# Mutating a minibinder against human Hikeshi

The target was human protein Hikeshi (HIKESHI).

Target sequence: MFGCLVAGRLVQTAAQQVAEDKFVFDLPDYESINHVVVFMLGTIPFPEGMGGSVYFSYPDSNGMPVWQLLGFVTNGKPSAIFKISGLKSGEGSQHPFGAMNIVRTPSVAQIGISVELLDSMAQQTPVGNAAVSSVDSFTQFTQKMLDNFYNFASSFAVSQAQMTPSPSEMFIPANVVLKWYENFQRRLAQNPLFW

Starting binder sequence: SVEELAEEIRRALEWVQRIYERAKKLLEQGDVEKALRALQLAYKWAKIALERAQELGLTELIEEAQELIQQIEELMEKIRESQ

This is the structural model for those sequences.
Amino acid sequence: MFGCLVAGRLVQTAAQQVAEDKFVFDLPDYESINHVVVFMLGTIPFPEGMGGSVYFSYPDSNGMPVWQLLGFVTNGKPSAIFKISGLKSGEGSQHPFGAMNIVRTPSVAQIGISVELLDSMAQQTPVGNAAVSSVDSFTQFTQKMLDNFYNFASSFAVSQAQMTPSPSEMFIPANVVLKWYENFQRRLAQNPLFW
Amino acid sequence: SVEELAEEIRRALEWVQRIYERAKKLLEQGDVEKALRALQLAYKWAKIALERAQELGLTELIEEAQELIQQIEELMEKIRESQ
């Protein structure tokens, strides 16, 4: 139903259901993330008259989650890019000796999706600094994601001479991955919105 | 692939099953309004999952979706009769 994508990471497609109408993706090492893509996988749409309000959450200085509305996804707009690099807790965790905290546990943030009536969503206002990035920013994000995918997939390439026949395994020639990568880059350069 | 689509449908039916079980617990606690709202959402998801399974000819998933829909309908009717 939902997917969550961060550049340089594997796509997440198994949202945790935390209520009948609420779904969550965990984002470890949030501070290294600038943008998040939230999208519909496509097989299971929202029910008629409903959509998803997308929230970002991180623990405040007390470890309590603070939820911020980033925007929306709907059957008519099934994907959105959110900038999260500028979102911070209003409460600092600094003490006079803040530099003496020698252990920093990476913050685990969350993307929450609340399935709601479209009429209810129309009354909500997203945080202002989470606006959808420009085409240039999206193109750069997509390029970094593609570079990561290519490097990852090509690290598993094997020569035909090294392959052992197995009826339970399938193989992809490494040049197919390269051809896909080059073709996608070309299409993206010609039309940054073809995706 | 058909296998990827089938997995999405299975996951949706798992979510429906979890909502159904939560609705039963809410009824035990006397929270009839929340239980009915949860069942109505589960019904919508189950109908969508059934439609997608039918389009793909996934007989086992069709049967699972139909059974869940019947359970949800029966529980909603039971609630209506007790009010």

All structures and binding effects described here were predicted by computation, not measured.

## 1. Positions 8 and 48

The first variant put serine in place of binder Glu8 and glycine in place of Ile48, and was predicted to bind far more loosely than the starting design, which remained the reference.

Glu8, on helix 1, had hydrogen-bonded to target Thr43 and touched Leu41. Ile48, on helix 2, had rested against target Ile44, Pro45 and Pro47. The variant could not be placed reliably on the target. Shortening both side chains probably weakened the hold on this loop, though their effects could not be separated.

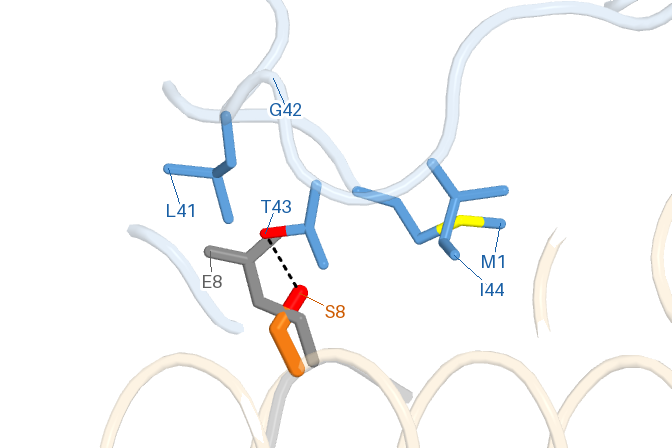
Serine (orange) in place of binder Glu8 (gray), with target Met1 and Leu41 to Ile44 in blue. The close-ups each come from a single predicted structure, whose polar contacts are dashed; the discussion ignores those that don't recur across predictions.

## 2. Positions 15 and 34

With tyrosine in place of binder Trp15 and glutamate in place of Lys34, predicted binding strength grew greatly. This variant became the reference.

Tyr15, on helix 1, kept tryptophan's contacts with target Met1, Gln17 and Phe23 and added a hydrogen bond to the backbone of target Ala15. Binder Glu8 also gained bonds to the backbone of target Met1 and Ile44. Position 34, on helix 2, made no lasting contact with either side chain, so the hydroxyl-bearing ring was the likelier cause.

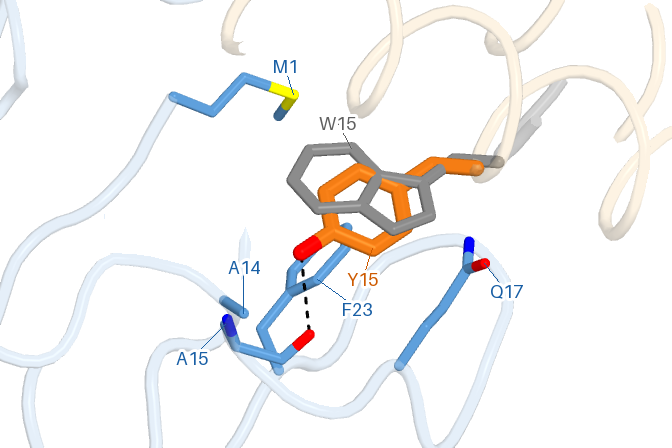
Tyrosine in place of binder Trp15, near target Met1, Ala15, Gln17 and Phe23.

## 3. Positions 11, 26, 34 and 44

Our model estimated that methionine in place of binder Arg11, arginine in place of both Leu26 and Glu34, and alanine in place of Lys44 together left binding about the same. The reference stood.

Met11 lost arginine's hydrogen bond to the backbone of target Thr13. Arg26, on helix 1, formed a salt bridge with target Glu20, while binder Arg22 lost its own. Ala44 still touched target Pro47, and Arg34 found no steady partner. Gains and losses may have cancelled.

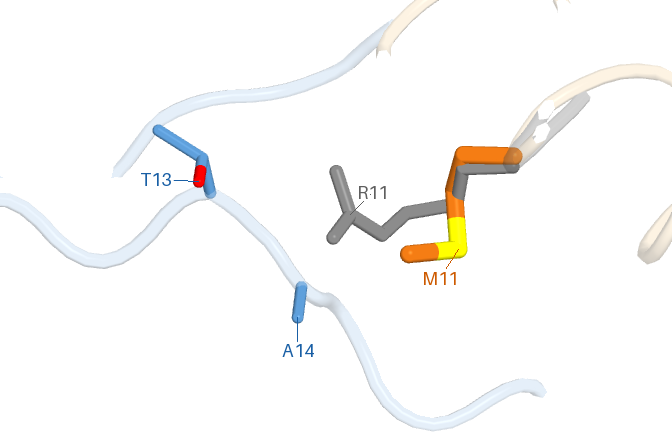
Methionine in place of binder Arg11, beside target Thr13 and Ala14.

## 4. Positions 19 and 34

Histidine in place of binder Ile19 and lysine in place of Glu34 gave a much looser binder in the prediction, and neither was kept.

Ile19, on helix 1, had lain against target Glu20. No dependable complex emerged, so the new contacts were unknown. Since Glu34 had no steady target contact, a polar ring fitting poorly in an aliphatic position was the more plausible explanation.

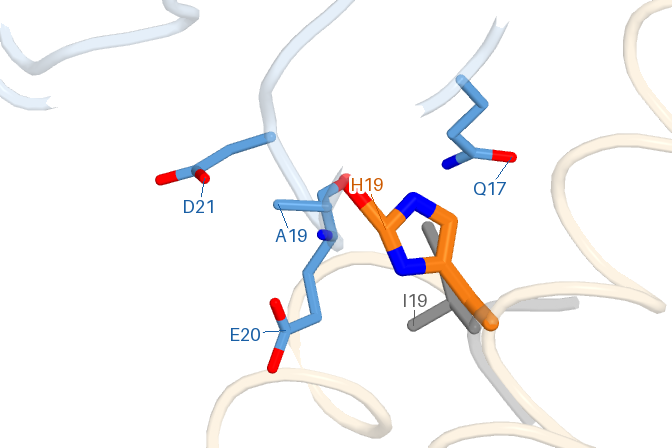
Histidine in place of binder Ile19, with target Gln17, Ala19, Glu20 and Asp21.

## 5. Positions 12 and 34

For the variant with glycine in place of binder Ala12 and lysine in place of Glu34, computed binding strength shrank slightly. The reference was retained.

The methyl group of Ala12, on helix 1, had nestled against target Met1 and Ile44, which glycine only grazed. Lys34 made no lasting contact. Lost packing, or glycine's poor helix propensity, could account for the decline.

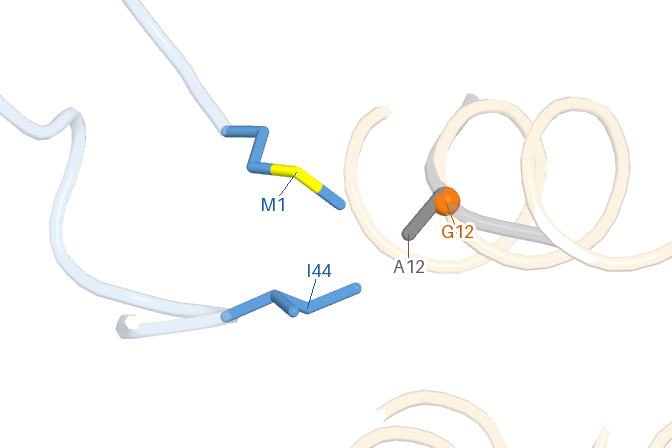
Glycine in place of binder Ala12, facing target Met1 and Ile44.

## 6. Positions 11, 16, 26 and 44

Our model estimated that methionine in place of binder Arg11, isoleucine in place of Val16, arginine in place of Leu26 and alanine in place of Lys44 boosted binding slightly. All four entered the reference.

Arg26 again paired with target Glu20. Met11 touched target Ala14 but lacked the bond to Thr13, and Ala44 kept the contact with target Pro47. Ile16 had no steady target contact, although its neighbor Tyr15 gained a backbone hydrogen bond to target Gln17. Only Ile16 and Glu34 distinguished this design from variant 3, so an indirect effect on helix 1 was possible.

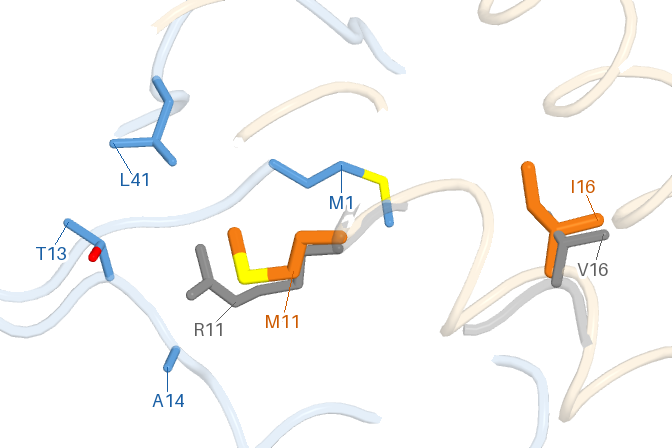
Methionine in place of binder Arg11 and isoleucine in place of Val16, with target Met1, Thr13, Ala14 and Leu41.

## 7. Position 4

Tyrosine in place of binder Glu4 was evaluated alone, and the resulting binder was predicted to be about as tight as the reference, which stayed.

Tyr4, near the start of helix 1, reached target Phe156, whereas glutamate had no regular partner. Binder Glu8 also regained contacts with target Met1 and Ile44. These additions brought no evident benefit.

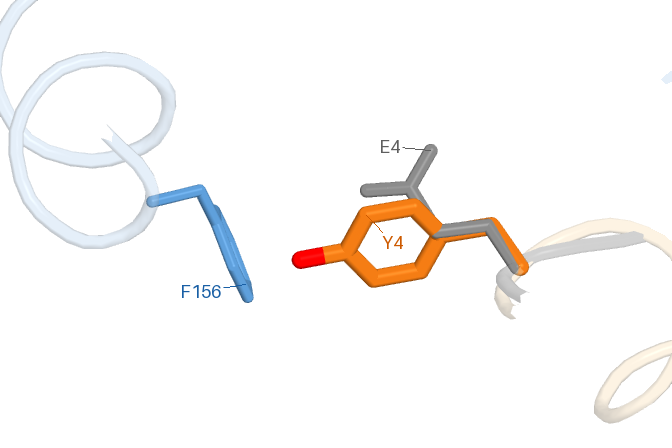
Tyrosine in place of binder Glu4, near target Phe156, with the old binder overlaid on the new pose.

## 8. Positions 11 and 34

With arginine in place of binder Met11 and lysine in place of Glu34, modelled binding strength held roughly steady. Neither mutation was adopted.

Arg11 recovered its hydrogen bond to the backbone of target Thr13, and binder Arg22 regained its salt bridge with target Glu20 while leaving Ala19. Lys34 remained out of steady contact. The contacts did not explain why these polar gains failed to help.

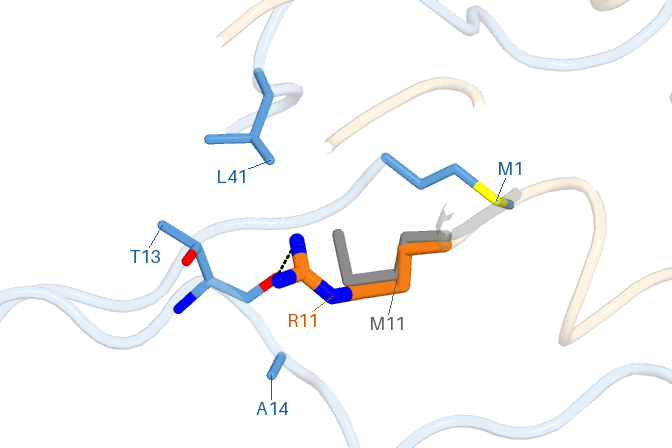
Arginine in place of binder Met11, with target Met1, Thr13, Ala14 and Leu41.

## 9. Position 11

Our model estimated that arginine in place of binder Met11, by itself, hardly changed binding. The reference stood.

The bond to target Thr13 returned, but binder Glu8 lost its bonds to the backbone of target Thr43 and Ile44, perhaps offsetting it. The similar result in variant 8 suggested that the charge at position 34 mattered little.

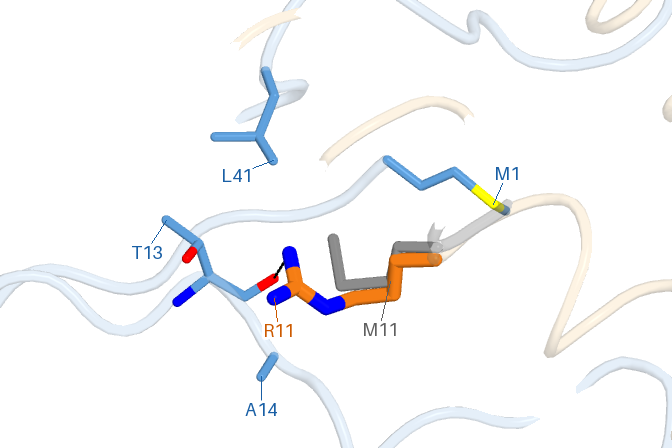
Arginine in place of binder Met11, beside target Thr13 and Ala14.

## 10. Position 34

Arginine in place of binder Glu34 produced a binder expected to be about as tight as the reference, and was not kept.

Neither side chain engaged the target consistently. This isolated charge reversal supported the inference that positions 15, 19 and 12 had driven the outcomes of variants 2, 4 and 5, respectively.

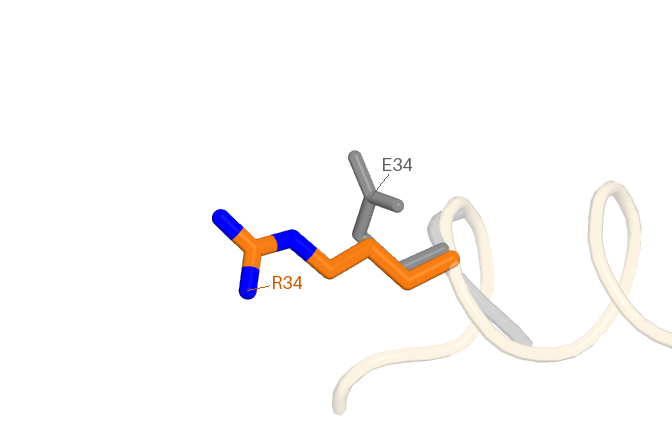
Arginine in place of binder Glu34, with no target residue near enough to draw.

## 11. Positions 4, 16 and 44

For the variant with tyrosine in place of binder Glu4, valine in place of Ile16 and lysine in place of Ala44, predicted binding strength persisted. The reference was unchanged.

Neither Tyr4 nor Val16 held a target contact, and Lys44 met target Pro47 as alanine had. The backbone bond from binder Tyr15 to target Gln17, which had arrived alongside Ile16, disappeared, consistent with a subtle structural role for isoleucine.

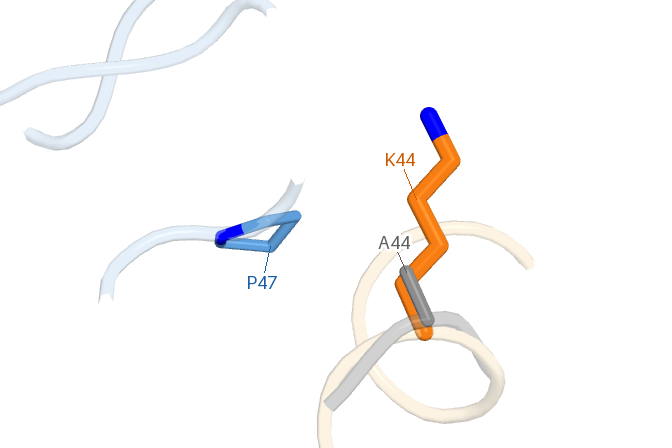
Lysine in place of binder Ala44, next to target Pro47.

## 12. Positions 4, 11 and 44

Our model estimated that tyrosine in place of binder Glu4, arginine in place of Met11 and lysine in place of Ala44 strengthened binding slightly. This variant became the reference.

Arg11 bonded to the backbone of target Thr13 again, Lys44 stayed against target Pro47, and Tyr4 had no steady partner. Each mutation had already appeared in a neutral variant, so the contacts left this small combined gain unexplained.

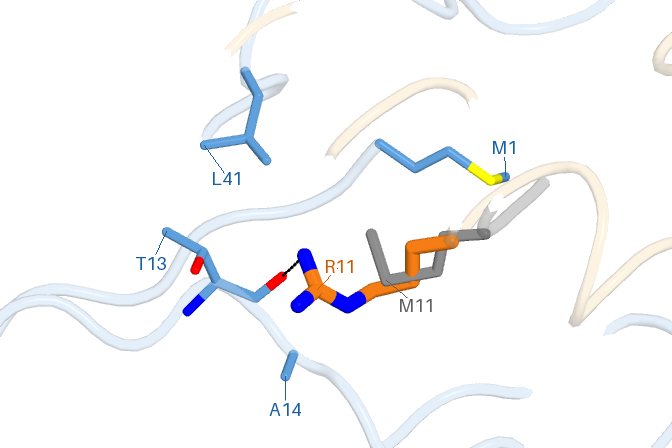
Arginine in place of binder Met11, near target Met1, Thr13, Ala14 and Leu41.

## 13. Position 11

Leucine in place of binder Arg11 gave a binder computed to be about as tight as the reference, so arginine stayed.

Leucine kept the contact with target Ala14 but could not donate the hydrogen bond to Thr13. That bond therefore seemed dispensable, as variant 9 had suggested.

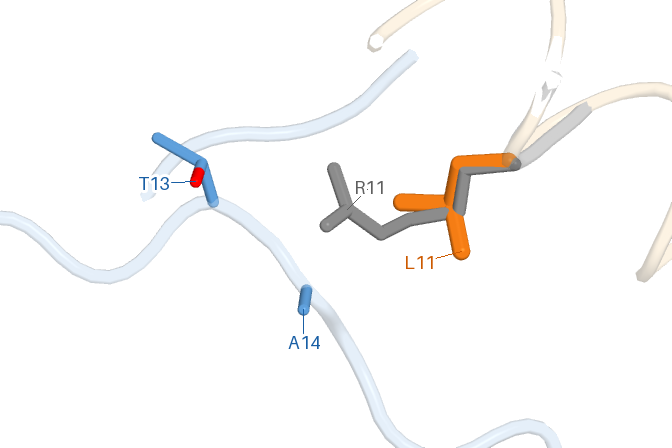
Leucine in place of binder Arg11, beside target Thr13 and Ala14.

## 14. Positions 5, 22 and 45

With methionine in place of binder Leu5, phenylalanine in place of Arg22 and leucine in place of Trp45, predicted binding strength stayed about level. None was carried forward.

Trp45, on helix 2, had touched target Met1, Phe23, Pro47 and Val115 and bonded to the backbone of Pro45. Leucine retained only Pro47. Phe22 lay against target Ala19 and Glu20 as arginine had, while binder Arg26 lost its salt bridge. Closer packing of Met5 on target Thr43, and of binder Ile48 on target Pro47, may have compensated.

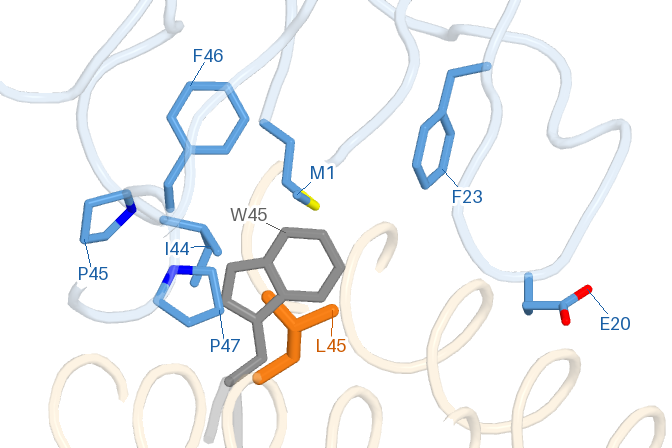
Leucine in place of binder Trp45, with target Met1, Glu20, Phe23 and Ile44 to Pro47.

## What the predictions favored

The best design was variant 12, predicted to bind far better than the start. It carried tyrosine in place of both Glu4 and Trp15, isoleucine in place of Val16, arginine in place of Leu26 and glutamate in place of Lys34.

Final binder sequence: SVEYLAEEIRRALEYIQRIYERAKKRLEQGDVEEALRALQLAYKWAKIALERAQELGLTELIEEAQELIQQIEELMEKIRESQ

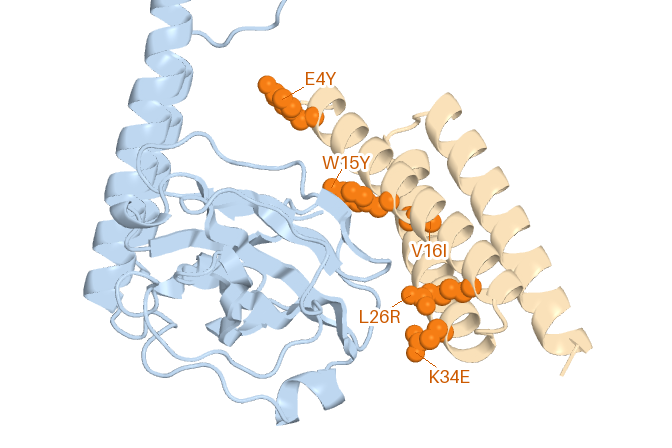
The final complex, with the target pale blue, the binder pale orange and side chains that differ from the start as orange spheres.

Along the target loop from Leu41 to Pro47, the predictions favored backbone hydrogen bonds from binder Glu8 and Arg52, together with nonpolar packing from Ile9, Ala12 and Ile48. Near target Ala15 and Phe23, they favored tyrosine at binder position 15, a ring able both to pack and to hydrogen-bond. Around target Glu20, the best design placed aliphatic Ile19 and arginines at 22 and 26, although the value of a salt bridge there was never isolated.

Binder positions 4, 11, 34 and 44 appeared tolerant, and even the broadly contacting Trp45 could be replaced when other mutations accompanied it. The predictions argued against trimming positions 8 and 48 together, probably against histidine at 19 and, more mildly, against glycine at 12.